The target is a bacterial HicA family toxin from a type II toxin-antitoxin system.

Target sequence: MKVRQLLQELERQGWAIARIKATHRHLKHPVLKGIVTVSGSINQDLPIGTLKYIQRQAKGFSLNQ

Starting nanobody, numbered sequentially along the chain: QVQLQESGGGLVQPGGSLRLSCAASGFTIREYATSWVRQAPGEGREWVSAISWRGGNRYYADSVKGRFTIARDNVKNTLYLLMDSLKSDDTAVYYCARYQIDVDRELGRYIWGQGTQVTVSS

Predicted structure:
């Protein structure tokens, strides 16, 4: 999965970009607590370990909905 | 262009009911989390309710739990806020909202409608 695709999925789930610092994007949700951080260029592939970590941070993020 | 248009506001007495509508265009409302926020005169915007995408969890601010219901009609591409037991404190302009990310520009913003006025007074 590319960073672009993950950002589009987080957008659909309601995560909003709160801050961008270099290639690090910090996202907050209006209802869900916590911060999701997405790093890398928009066309970069995400390792599976990184994807699973982001899913845990999002606490409701699902690629299979 | 992603657009939202609110309607259904009006003047009601305390204890009354209203249904607000938010017509969505430029996107499929089922596929995006959407929310209601409100703004009373001289105040900042206050989050009221949200519905998550697809099969949707529904969320409410403590101030409206048990009185307001968020709902969605995917055929009409429309979000609703059903308001019961209205109080004077519910007087505000109500907006529906969706967050939008432009991944190529790495910019994000909320898309809002023009709002619909709800006034609760006797």
């Amino acid at each position: 999965m590319k960073v672009r695709q993950l950002l589009q999925e987080l957008e659909r789930q309601g995560w909003a970009i709160a801050r961008i610092k270099a290639t690090h994007r910090h996202l907050k949700h209006p209802v869900l607590k916590g911060i999701v951080t997405v790093s890398g260029s928009i066309n970069q592939d995400l390792p599976i370990g990184t994807l699973k970590y982001i899913q845990r941070q999002a606490k409701g993020f699902s690629l299979n909905q | 262009q992603v657009q939202l248009q609110e309607s259904g506001g009006g003047l009601v007495q305390p204890g009354g009911s209203l249904r607000l509508s938010c017509a969505a265009s430029g996107f499929t409302i089922r596929e995006y989390a959407t929310s209601w926020v409100r703004q009373a005169p001289g105040e900042g915007r206050e989050w009221v309710s949200a519905i998550s995408w697809r099969g949707g969890n529904r969320y409410y601010a403590d101030s409206v739990k048990g009185r307001f219901t968020i709902a969605r009609d995917n055929v009409k591409n429309t979000l609703y806020l059903l308001m019961d037991s209205l109080k004077s404190d519910d007087t505000a302009v109500y907006y529906c909202a969706r967050y939008q990310i432009d991944v190529d520009r790495e910019l994000g913003r909320y898309i809002w409608g023009q709002g619909t006025q709800v006034t609760v007074s006797s």

All structures here are computed, so every effect on binding is a prediction rather than a measurement.

Round 1 makes the replacement Tyr32Trp in the binder's CDR1, and predicted affinity falls. A phenol ring gives way to a larger indole, but neither version of the nanobody can be placed reliably on the target, so there are no contacts to explain the loss. The starting design remains the baseline.

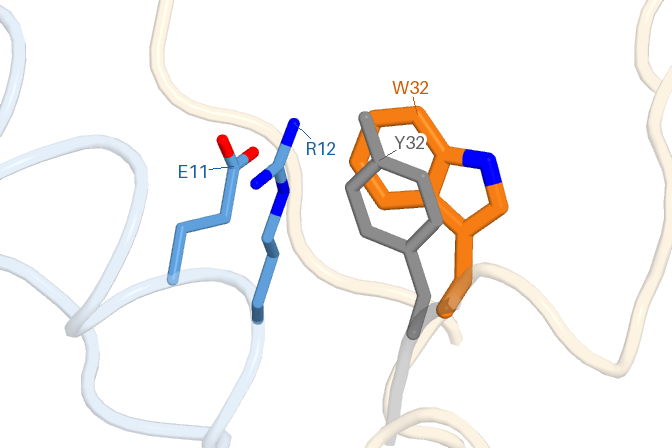
Tyr32Trp is shown with target Glu11 and Arg12, with the old side chain in gray, the new one in orange and target residues in blue. Each close-up shows one of several predicted models, with close polar atoms joined by dashes; some don't hold up in repeat predictions, and the text doesn't count them.

Round 2 combines Ile101Phe and Glu106Asp in CDR3 for a predicted gain. The nanobody now adopts a defined pose. Phe101 lies against target Leu7, Glu11, Ile17 and Ile42, and its backbone forms a hydrogen bond to Glu11, while Asp106 makes a salt bridge with target Arg25. A broad aromatic ring plausibly covers this largely nonpolar patch better than isoleucine, and the shorter acid may hold its charge in a more useful place. Since they arrive together, neither replacement can be credited alone. Both enter the baseline.

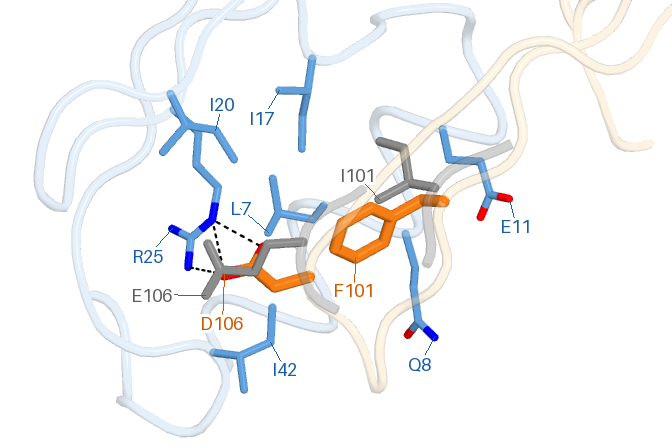
Ile101Phe and Glu106Asp are shown with target Leu7, Gln8, Glu11, Ile17, Ile20, Arg25 and Ile42.

Round 3 pairs Tyr59Gly in CDR2 with Asp106Thr in CDR3, and the predicted loss is large. In the baseline, Tyr59 rests on target Val31 and Leu32, and Asp106 pairs with target Arg25. Glycine has no side chain to pack, threonine has no charge, and the variant cannot be positioned with confidence. Either change, or both, could be responsible, and neither is kept.

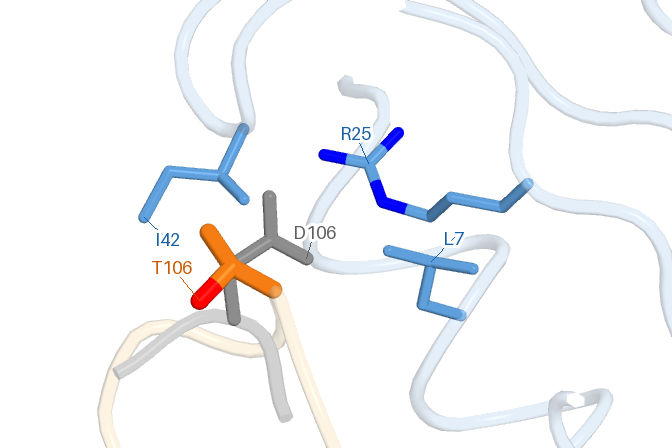
Asp106Thr is shown beside target Leu7, Arg25 and Ile42.

In round 4, the CDR3 replacements Tyr99Phe and Tyr110Trp are together predicted to be harmful. Tyr99 sits against target Glu11, Trp15 and Ala16 and hydrogen-bonds to the backbone of Ile17, while binder Tyr110 also touches Ala16. The variant adopts another pose, with Phe99 on target Ala18 and Lys28. Trp110 meets target Lys28, His29 and Pro30 and hydrogen-bonds to the His29 backbone. These new contacts apparently do not make up for the old ones, and both tyrosines stay.

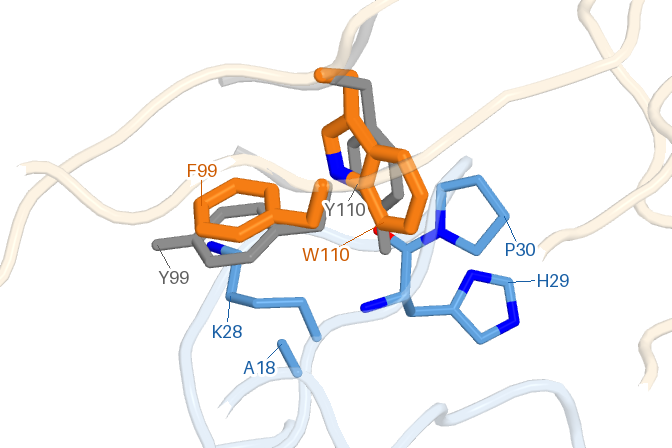
Tyr99Phe and Tyr110Trp are shown with target Ala18, Lys28, His29 and Pro30, with the old binder superimposed on the new pose.

Round 5 tests Tyr99Asn, which lowers predicted affinity. The short amide hydrogen-bonds to the backbone of target Trp15 instead of Ile17, and the packing supplied by the ring disappears. The pose shifts, and binder Phe101 loses contact with target Ile42. A polar group without tyrosine's reach and flat surface seems insufficient here, so the baseline is unchanged.

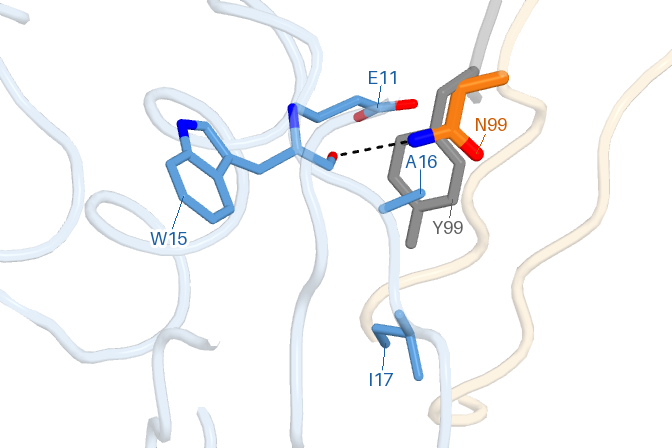
Tyr99Asn is shown among target Glu11, Trp15, Ala16 and Ile17.

Round 6 introduces Ala33Tyr in CDR1 and gives a predicted loss. Ala33 touches target Gln13 and shares a backbone-to-backbone hydrogen bond with target Arg12. Tyrosine preserves both interactions and also reaches target Gly14, His29 and Pro30, so the contacts alone do not explain the result. The ring may be awkward to accommodate where the two backbones come so close. Alanine is retained.

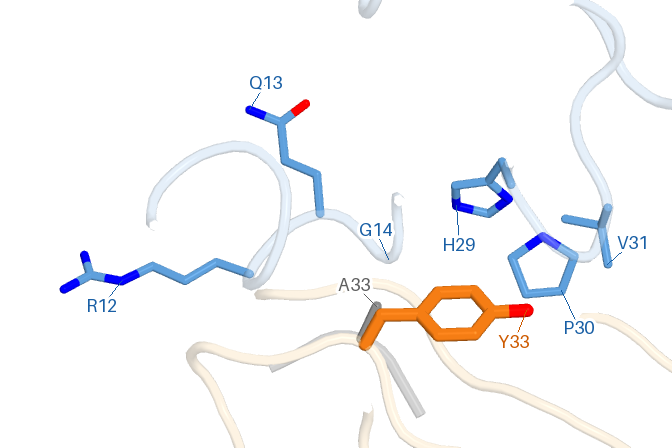
Ala33Tyr is shown with target Arg12, Gln13, Gly14, His29, Pro30 and Val31.

With Arg98His and Tyr110Ser, both in CDR3, predicted affinity falls sharply in round 7. Arg98 forms a salt bridge with target Glu11, and Tyr110 covers target Ala16, whereas the variant has no dependable pose. Histidine is shorter than arginine and mostly uncharged at neutral pH, and serine offers little packing surface. Losing the charge pair, the ring or both could account for the drop. The pair is discarded.

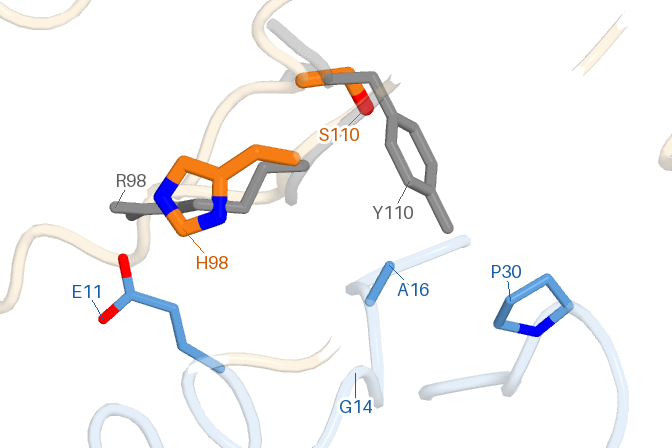
Arg98His and Tyr110Ser are shown with target Glu11, Gly14, Ala16 and Pro30, with the variant superimposed on the earlier design's pose.

Round 8 makes the CDR2 replacement Trp53Asn, which is predicted to be helpful. Both side chains lie against Arg12 and Gln13 on a target helix, and elsewhere binder Tyr99 gains packing against target Ile17. A compact amide may suit the polar arginine and glutamine better than a bulky indole, perhaps also letting CDR3 settle more closely. Asn53 joins the baseline.

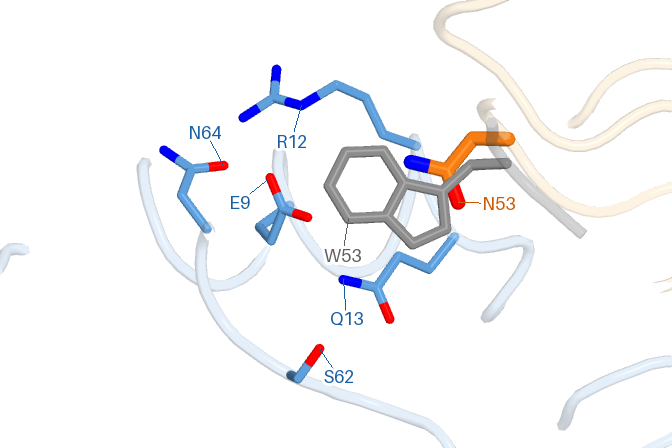
Trp53Asn is shown with target Glu9, Arg12, Gln13, Ser62 and Asn64.

Round 9 changes the same position with Asn53Ser, and the result is a predicted loss. Serine only grazes target Arg12 and Gln13, where asparagine makes fuller contact. Taken with the tryptophan result, this suggests a preference for a polar side chain of intermediate size, compact but long enough to reach the helix. Asn53 stays.

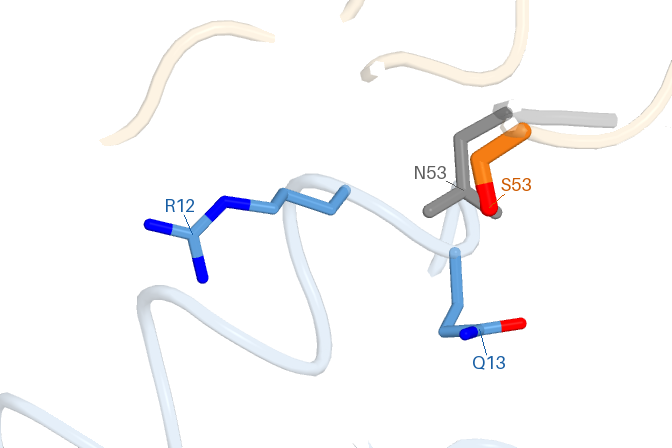
Asn53Ser is shown next to target Arg12 and Gln13.

In round 10, Tyr99His in CDR3 is predicted to be harmful. Tyrosine spans target Glu11, Trp15, Ala16 and Ile17, but histidine keeps only the Ala16 contact, in a different pose. Although it is both aromatic and polar, histidine is probably too short to reproduce the hydrogen bond to the Ile17 backbone. It is not carried forward.

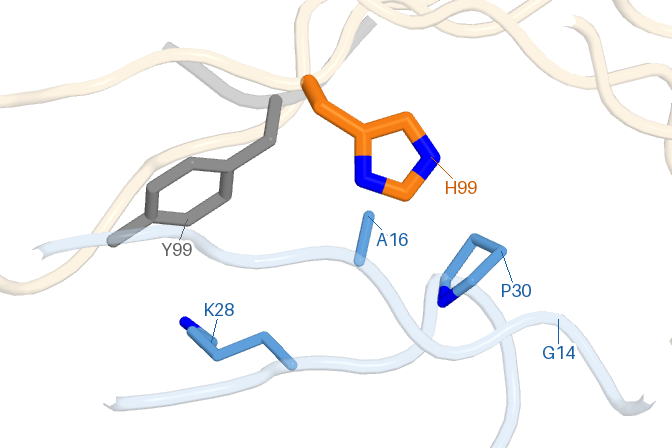
Tyr99His is shown with target Gly14, Ala16, Lys28 and Pro30, with the old binder overlaid on the new pose.

Round 11 tries Tyr99Val, with a large predicted loss. The binder again sits differently, and valine touches target Ala18 in place of the surface that tyrosine covers. A small, branched hydrocarbon supplies neither a broad face nor a hydrogen-bonding tip, which may be why the original arrangement is lost. The baseline keeps Tyr99.

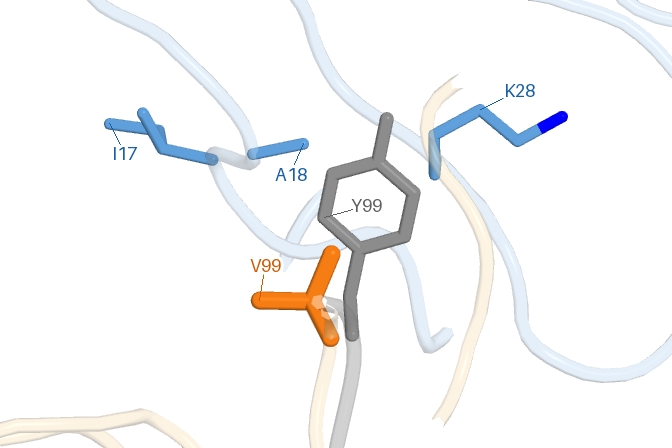
Tyr99Val is shown with target Ile17, Ala18 and Lys28, with the old binder overlaid on the new pose.

Round 12 makes Tyr99Phe on its own, and predicted affinity falls steeply. Phenylalanine lacks only the hydroxyl, yet the hydrogen bond to target Ile17 is gone and the pose changes, bringing the ring to target Ala18 and Lys28 as in round 4. Together with the asparagine, histidine and valine variants, this suggests that the position needs a hydroxyl held at the end of a ring, where it can reach the backbone of the target strand. The replacement is dropped.

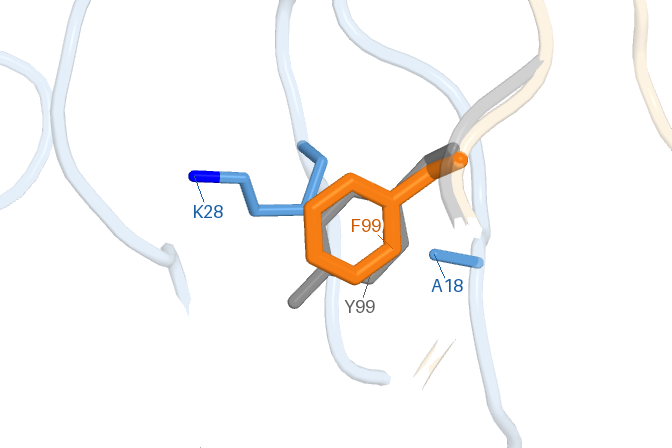
Tyr99Phe is shown with target Ala18 and Lys28, with the old binder superimposed on the new pose.

Tyr59Phe in CDR2 brings a predicted loss in round 13. The ring keeps its contact with target Val31 and adds target Phe61, but binder Phe101 no longer packs against target Ile42. Tyr59 shows no hydrogen bond to the target, so the cost of removing its hydroxyl may be indirect, through a small readjustment that loosens CDR3. Tyr59 is retained.

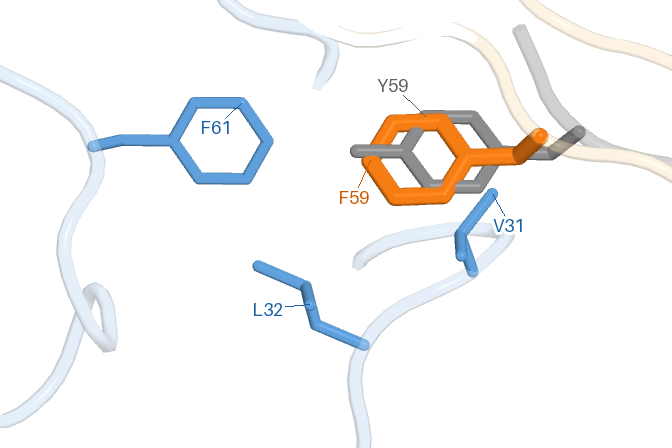
Tyr59Phe is shown beside target Val31, Leu32 and Phe61.

Round 14 tests Asp106Leu in CDR3, which is predicted to be very harmful. Aspartate forms the salt bridge with target Arg25 and touches target Ile42, whereas leucine makes only glancing contact with these residues and target Ile20. Binder Phe101 also loses its hold on Ile42. Despite the nearby isoleucines, the position appears to need a negative charge more than extra nonpolar surface, consistent with round 3. Asp106 stays.

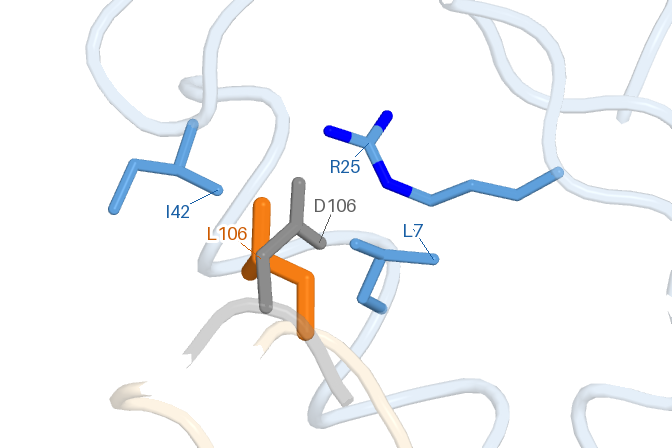
Asp106Leu is shown with target Leu7, Arg25 and Ile42.

In round 15, the CDR3 replacement is Leu107Asn, and predicted affinity rises. Leucine has no consistent contact with the target, while asparagine rests against Ile20 on a target strand. No new hydrogen bond to the target appears, so the benefit may come from this added packing or from a loop shape that asparagine adopts more readily. Asn107 becomes part of the baseline.

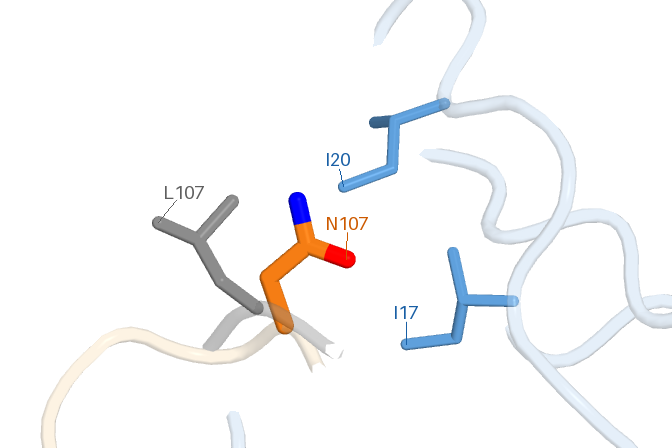
Leu107Asn is shown near target Ile17 and Ile20.

Round 16 introduces Tyr59Arg in CDR2, which is predicted to be harmless but brings no clear gain. Arginine maintains the contact with target Val31 and reaches target Phe61, which binder Asn57 now touches too. Its long aliphatic stem may stand in for the ring and, unlike phenylalanine, it retains a polar tip. The baseline keeps Tyr59.

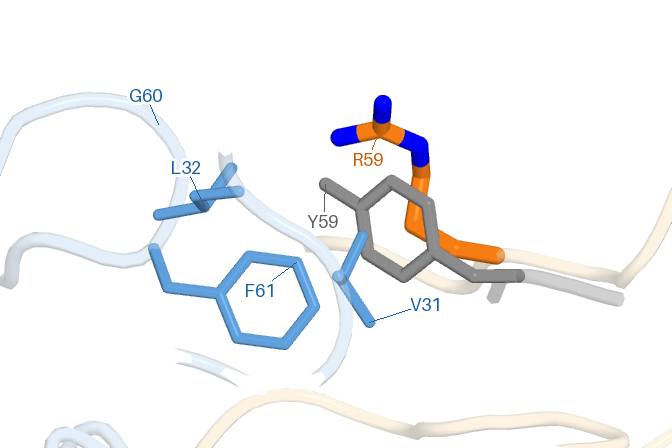
Tyr59Arg is shown with target Val31, Leu32, Gly60 and Phe61.

The best design overall is the one from round 15, carrying Trp53Asn, Ile101Phe, Glu106Asp and Leu107Asn. It represents a large predicted gain over the starting nanobody, and its interface is modeled with moderate confidence.

Final sequence: QVQLQESGGGLVQPGGSLRLSCAASGFTIREYATSWVRQAPGEGREWVSAISNRGGNRYYADSVKGRFTIARDNVKNTLYLLMDSLKSDDTAVYYCARYQFDVDRDNGRYIWGQGTQVTVSS

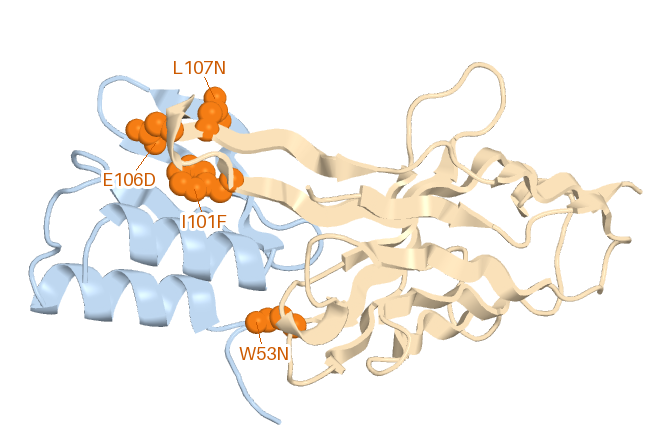
The whole final complex is shown with the target in pale blue, the binder in pale orange and side chains that differ from the start as orange spheres.

Against this target, the predictions favor a CDR3 that combines aromatic packing with well-placed polar groups. Binder position 99 calls for tyrosine, which covers target Glu11, Trp15 and Ala16 and hydrogen-bonds to the Ile17 backbone. Position 106 favors aspartate opposite target Arg25, and position 107 favors asparagine over leucine beside target Ile20. The preferred design also places Phe101 on the patch formed by target Leu7, Ile17 and Ile42, Arg98 against target Glu11, and Tyr110 on target Ala16, although these three binder positions are tested only in paired replacements.

Outside CDR3, the predictions favor tyrosine over tryptophan at binder position 32, which meets target Glu11 and Arg12 in the final model. They also favor a small residue at 33 and a medium-sized amide at 53, both facing target Arg12 and Gln13. Position 59 accepts tyrosine or arginine, long side chains with polar ends, against target Val31. The changes to avoid are removing the hydroxyl or ring of Tyr99, giving up the salt bridges, enlarging these CDR1 residues, shrinking Asn53 to serine and stripping the polar tip from position 59. Touching more of the target does not by itself raise predicted affinity.